Researcher: The target is a eukaryotic Cu-Zn superoxide dismutase, an enzyme that converts superoxide to oxygen and hydrogen peroxide. The site spans several strands and their neighbouring loops.

The target sequence is: MESGKSTVKAVAVISSADNNVRGSLHFLQHPNGVTHVKGTIFGLKPGLHGFHIHALGDTTNGCNSTGPHFNPLKKDHGAPSDTERHAGDLGNIVAGSDGVAAVSISDRQIPLSGQHSILGRAVVVHADPDDLGKGGHELSKTTGNAGGRIGCGIIGLQSSV

The starting minibinder, of 83 residues, is: MIKVELKDKNDGYANLAMQTVKVDGEWYLLAVFPDDGKLKLLLYRLKDKKKLLTIEKEGIEDFETKIEIKGKELKVFVEVIRQ

In silico complex, binder last:
Amino acid sequence: MESGKSTVKAVAVISSADNNVRGSLHFLQHPNGVTHVKGTIFGLKPGLHGFHIHALGDTTNGCNSTGPHFNPLKKDHGAPSDTERHAGDLGNIVAGSDGVAAVSISDRQIPLSGQHSILGRAVVVHADPDDLGKGGHELSKTTGNAGGRIGCGIIGLQSSV
Amino acid sequence: MIKVELKDKNDGYANLAMQTVKVDGEWYLLAVFPDDGKLKLLLYRLKDKKKLLTIEKEGIEDFETKIEIKGKELKVFVEVIRQ
């Protein structure tokens, strides 16, 4: 019975060292186990950008201290639709000609509660497209060869205000 | 050899679509999205992240996509929603 469960909400404020990449993301975990990620990220080069949950909400060295992709099941990097993927492998987001990405993602491997909760971890936007583990590059099965971390935010519980 | 065909229909709704497809042993990422009053379609080869195709079509942002693979051909149908 799902009526006793509350919807869990989280937020991440995206920032970068040079203040060019900015935005906010909202996470909503539905009682059916799906987490919805929605928001807007500004300041991106038009085109595709790798988009991942990283293991650590540690921004003491900007986005570089956030650790590897969140990967509690110790799998290889893949696409969101693959069975072989990191839990944090959310694929790519697309920035339009104005440098703005409208993010709308639904995923079952990024819960906001339980042992594999993403709360307190980081969401990271990358400079380059994620090859989804299919590029045949030495980094394809680890980072998707997505390049530098150009924006990130710690995932925290959302205020009700 | 990848062929992309756009086919106009009068029902369905346009959405942001990103899909991976494997054609003749190679992986591709197809992204179809509205941008600046246009419908844009981007096709990337994932091996080298090379953008192989950009198609822009004037129209509303409402659409659906259907993808068919036949041998070495990739066909993309985009159904534009009109009120």

Modeller: The structures and binding effects I describe are computed, so they are plausible estimates and not measurements. At the start, binder L16 and F33 rest on target V94, while binder M18, L29 and Y44 gather around target L48. Binder W27, D35, L46 and K49 meet the surrounding target loops. Each variant is compared with the parent, the best design so far.

Researcher: Binder W27 lies against target K134, while binder K49 touches target D131 and hydrogen-bonds to the backbone of P129 and N145. Could W27K with K49F give a tighter hold?

Modeller: No, the predicted hold is looser. No reliable pose emerges, but phenylalanine cannot make those hydrogen bonds, and the new lysine may repel target K134.

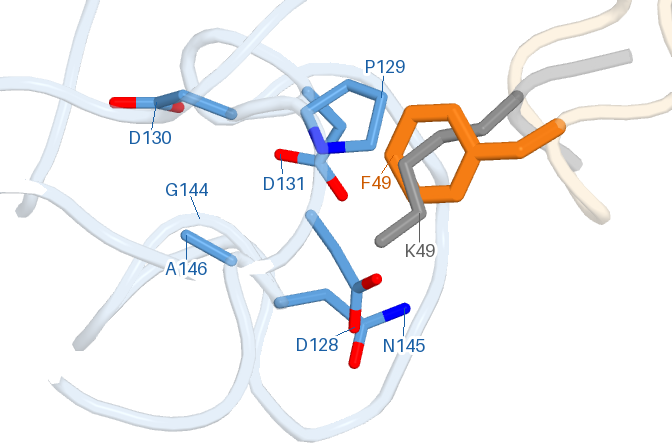
Binder K49F near target P129, D131 and N145, with the old side chain gray, the new one orange and target residues blue. Here and below, any dashes link polar atoms that lie close in one sampled model; a bond that most other predictions lack is treated as absent in the text.

Researcher: Binder W27, F33 and Y44 are strand aromatics touching target K134, V94 and L48, respectively. Is a variant with W27Y, F33I and Y44W expected to keep, gain or lose binding?

Modeller: It is likely to lose a great deal. Its placement is uncertain, though the loss suggests that shape matters here as well as hydrophobicity.

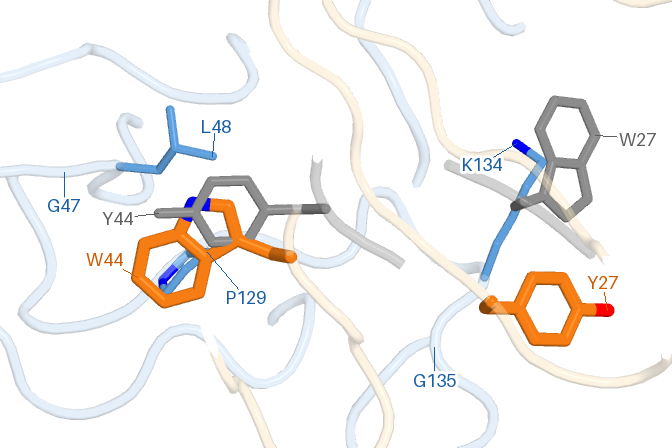
Binder Y44W and W27Y with target L48, P129 and K134.

Researcher: Do Y44E and K49T, replacing the ring on target L48 and the lysine on target P129, make the association less stable?

Modeller: Yes, it is predicted to be far less stable, with no dependable pose. Glutamate probably suits a leucine neighbour poorly, and threonine may be too short to reach the loop backbone.

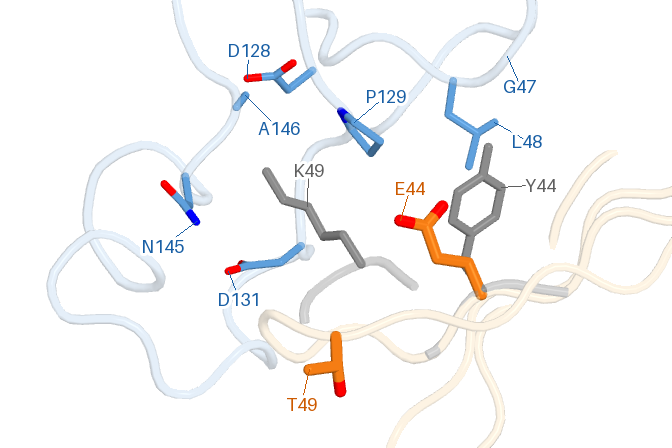
Binder K49T and Y44E, laid onto the parent's pose, near target L48, P129 and N145.

Researcher: Binder M18 touches target L48 and N92, and binder D35 hydrogen-bonds to target S97. Could M18P with D35K tighten the hold?

Modeller: No, the modelled hold is much looser, and the new contacts are unresolved. Proline may disrupt the binder's second strand, while lysine cannot accept hydrogen bonds as aspartate does.

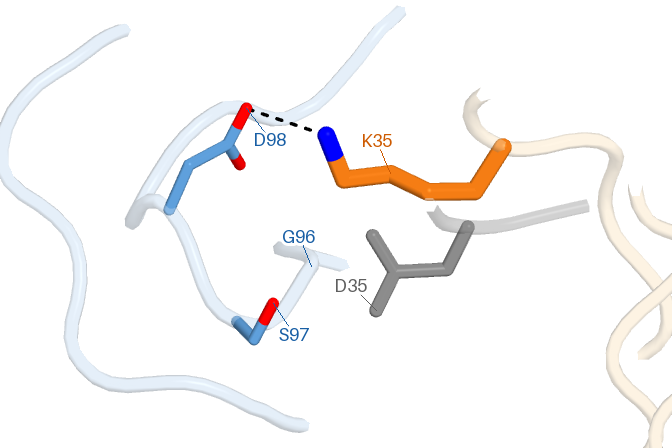
Binder D35K beside target G96, S97 and D98.

Researcher: Binder loop residue L46 touches target D131 and K134, near where binder K49 meets the target backbone. Should L46Q with K49M keep, gain or lose binding?

Modeller: It is likely to lose binding. Without a trustworthy pose, I can only infer a cost from making position 46 polar, removing the lysine's amino group, or both.

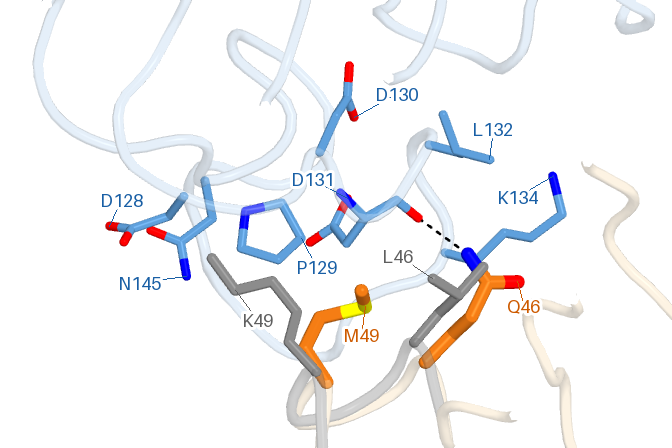
Binder K49M and L46Q near target P129, D131, K134 and N145.

Researcher: Binder D35 meets target G96 and S97, whereas F77, in the binder's seventh strand, has no consistent target contact. Do D35L and F77I destabilize the association?

Modeller: Yes, computed stability falls, and the binding geometry is unclear. Leucine gives up the aspartate's hydrogen bonding, and F77I might affect the binder's own fold.

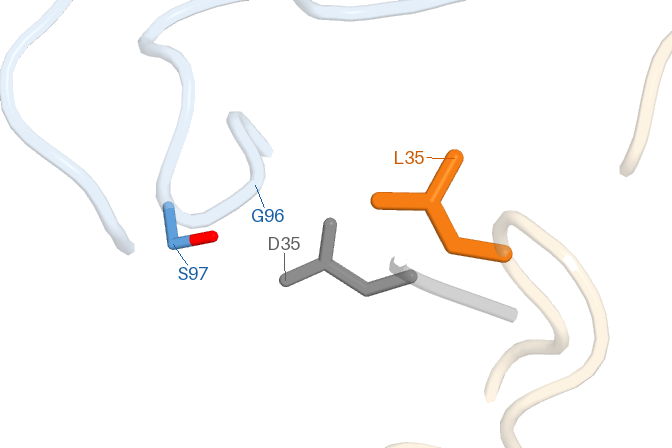
Binder D35L beside target G96 and S97.

Researcher: Could F33W, Y44H and L46G, at positions touching target V94, L48 and D131 respectively, give a firmer grip?

Modeller: No, a much weaker grip is predicted, without a settled pose. Histidine and glycine offer less nonpolar surface, and tryptophan may crowd target V94, but I cannot separate their effects.

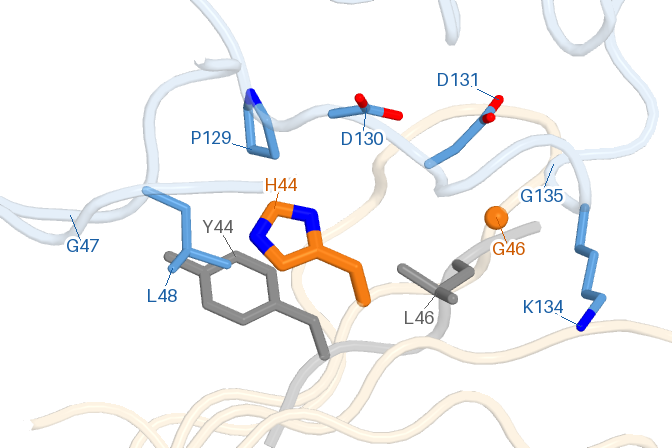
Binder L46G and Y44H with target L48, D131 and K134.

Researcher: Binder L46 rests on target D131 and K134, and its neighbour K47 only grazes target G135. What is expected of binding with L46I and K47L?

Modeller: A loss is likely. The contacts are uncertain, but isoleucine branches closer to the backbone and may fit this loop differently, while K47L may leave a greasy side chain exposed.

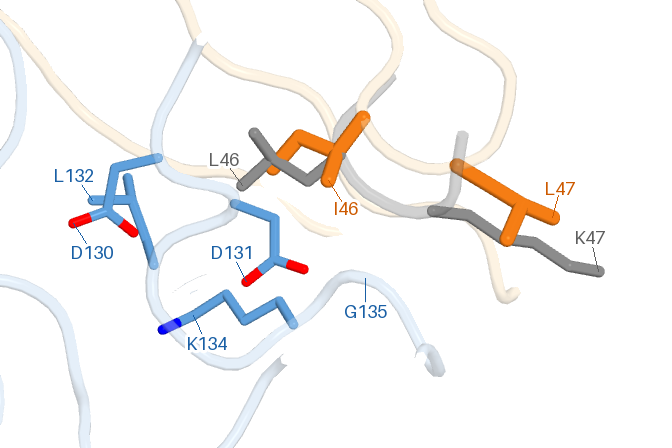
Binder L46I and K47L near target D131, K134 and G135.

Researcher: Do Y44R and K47R, changing the contact with target L48 and the light touch on target G135, make the complex less stable?

Modeller: Yes, far less stable in the prediction, with no convincing placement. K47R preserves the charge, so I suspect the lost tyrosine more, although this variant does not isolate it.

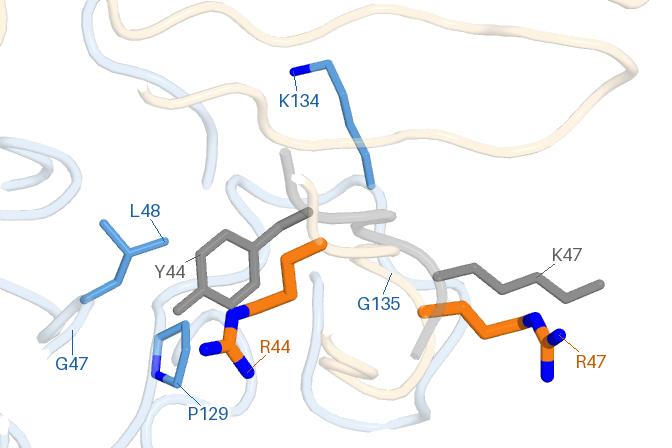
Binder Y44R and K47R with target L48, K134 and G135.

Researcher: Binder L16 touches target V94, W27 touches target K134, and K49 bonds to the target backbone. Could L16I, W27Y and K49W tighten the hold?

Modeller: No, the predicted hold stays similar, and the parent is retained. Binder I16 now meets target A102, and Y27 still meets target K134. Binder W49 loses the hydrogen bonds but spreads over target L48, P129, D130 and D131, while binder L46 leaves D131. Broader packing may offset the missing bonds.

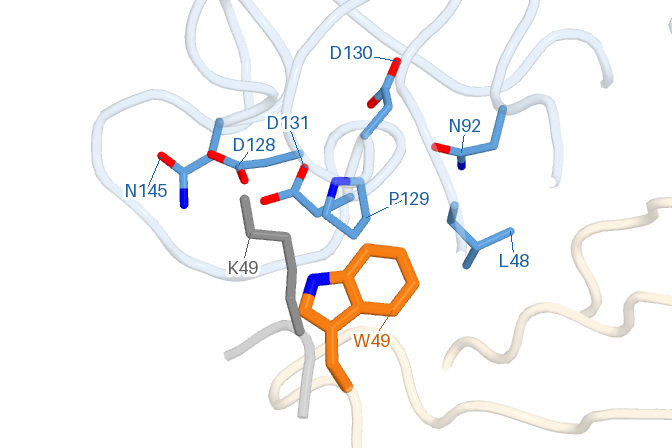
Binder K49W with target L48, P129, D130 and D131.

Researcher: D35S, Y44L and L46Y alter the binder's contacts with target S97, L48 and D131, respectively. Is binding expected to hold, rise or fall?

Modeller: It is likely to fall sharply. No clear pose is available, but serine may lack the reach of aspartate, leucine lacks tyrosine's flat ring, and position 46 may not accommodate an aromatic.

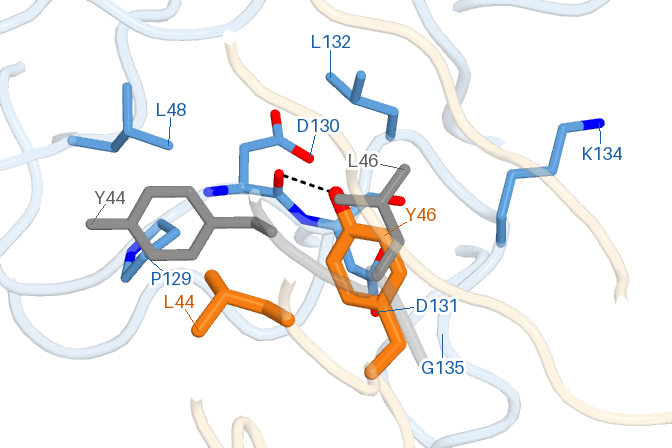
Binder L46Y and Y44L near target L48, D131 and K134.

Researcher: Binder L46 and K49 both touch target D131. Do L46V and K49R make the association less stable?

Modeller: Yes, modelled stability drops, and the arrangement is uncertain. Both replacements keep their chemical class, which suggests that length or shape matters at one or both positions.

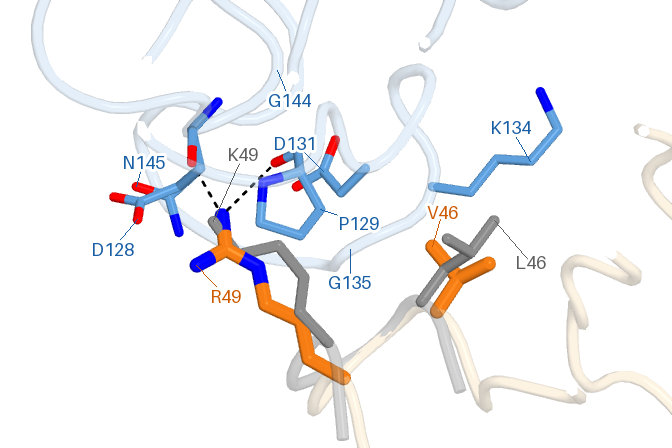
Binder K49R and L46V near target P129, D131, K134 and N145.

Researcher: Binder Y13, in a loop, has no lasting target contact, and T20, in the second strand, brushes target L132. Could Y13E with T20E give a tighter hold?

Modeller: Yes, a tighter hold is predicted, and this variant becomes the parent. Binder E13 has no steady partner, but E20 hydrogen-bonds to target S81 and rests against L132. Its longer reach may outweigh the like charge of nearby target D82, though Y13E could also contribute.

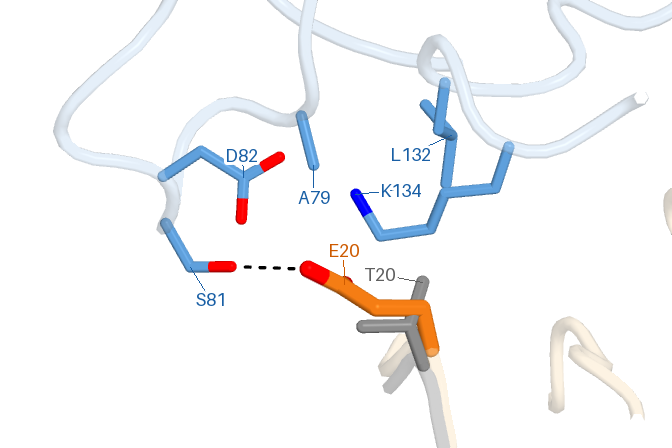
Binder T20E with target S81, D82 and L132.

Researcher: In this parent, binder E20 bonds to target S81, L29 touches target L132, and loop residue D36 skims target S97. Should E20F, L29M and D36Y keep, gain or lose binding?

Modeller: A large loss is likely, so the parent stays. Binder F20 touches target A79, L132 and K134, M29 touches target L48, N92 and L132, and Y36 meets target D98. Binder Y44 also gains a hydrogen bond to the target L48 backbone. These added contacts do not explain the loss, though giving up the glutamate's charge and hydrogen bond might.

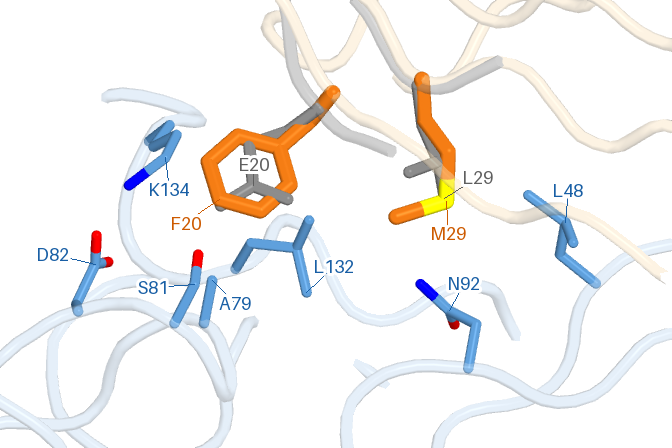
Binder E20F and L29M with target L48, S81, N92, L132 and K134.

Researcher: Binder K9 sits in a loop, and V21 and L74 in strands, all without steady target contacts. Do K9E, V21I and L74F make the association less stable?

Modeller: No, it is predicted to become far more stable, and all three replacements are kept. Binder E9 forms a salt bridge with target K38, while binder I21 and F74 make no regular target contact. Binder E20 gains packing and a salt bridge with target K134, L16 picks up target I93, and M18 loses contact with target L48 and V94. Reversing the charge near a target lysine plausibly helps, but the other replacements may adjust how the binder sits.

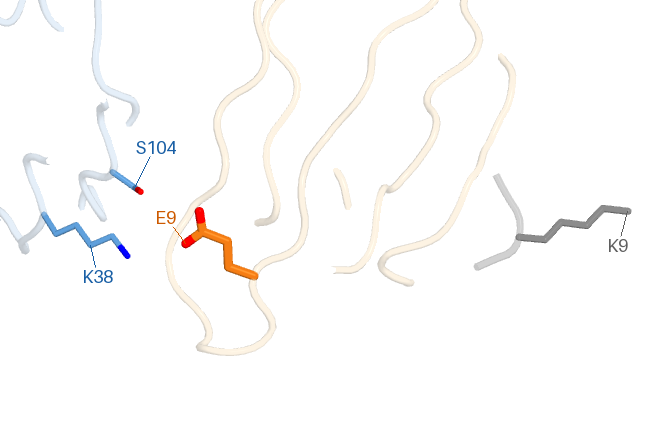
Binder K9E near target K38 and S104, with the old binder laid onto the new pose.

Researcher: Which design is best overall?

Modeller: The one carrying K9E, Y13E, T20E, V21I and L74F. Its predicted binding is far better than at the start, and its interface is modelled with confidence.

Its sequence is: MIKVELKDENDGEANLAMQEIKVDGEWYLLAVFPDDGKLKLLLYRLKDKKKLLTIEKEGIEDFETKIEIKGKEFKVFVEVIRQ

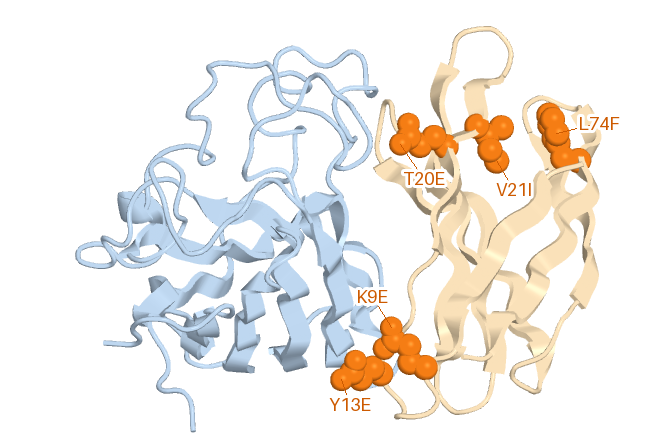
The final complex, with the target pale blue, the binder pale orange and side chains that differ from the start as orange spheres.

Researcher: What does this target want from a binder?

Modeller: The predictions favor hydrophobic packing supported by acidic side chains that reach the target's lysines. In the final design, binder E9 and E13 pair with target K38, and binder E20 with target K134. Binder L16 and F33 cover target V94, M18 meets target N92, L29 meets target L132, and W27 lies against target K134.

They also favor keeping binder Y44 for packing and hydrogen bonding to target L48, D35 for hydrogen bonds to target S97, and L46 against target D131. At binder position 49, lysine reaches the target backbone, although tryptophan is tolerated in one combination.

The clearest thing to avoid is replacing binder Y44, since every variant that does so suffers a large predicted loss. Variants changing binder D35 or L46 also fare worse, even with close relatives of leucine at position 46. Because the replacements always come in groups, these preferences for single positions remain inferences.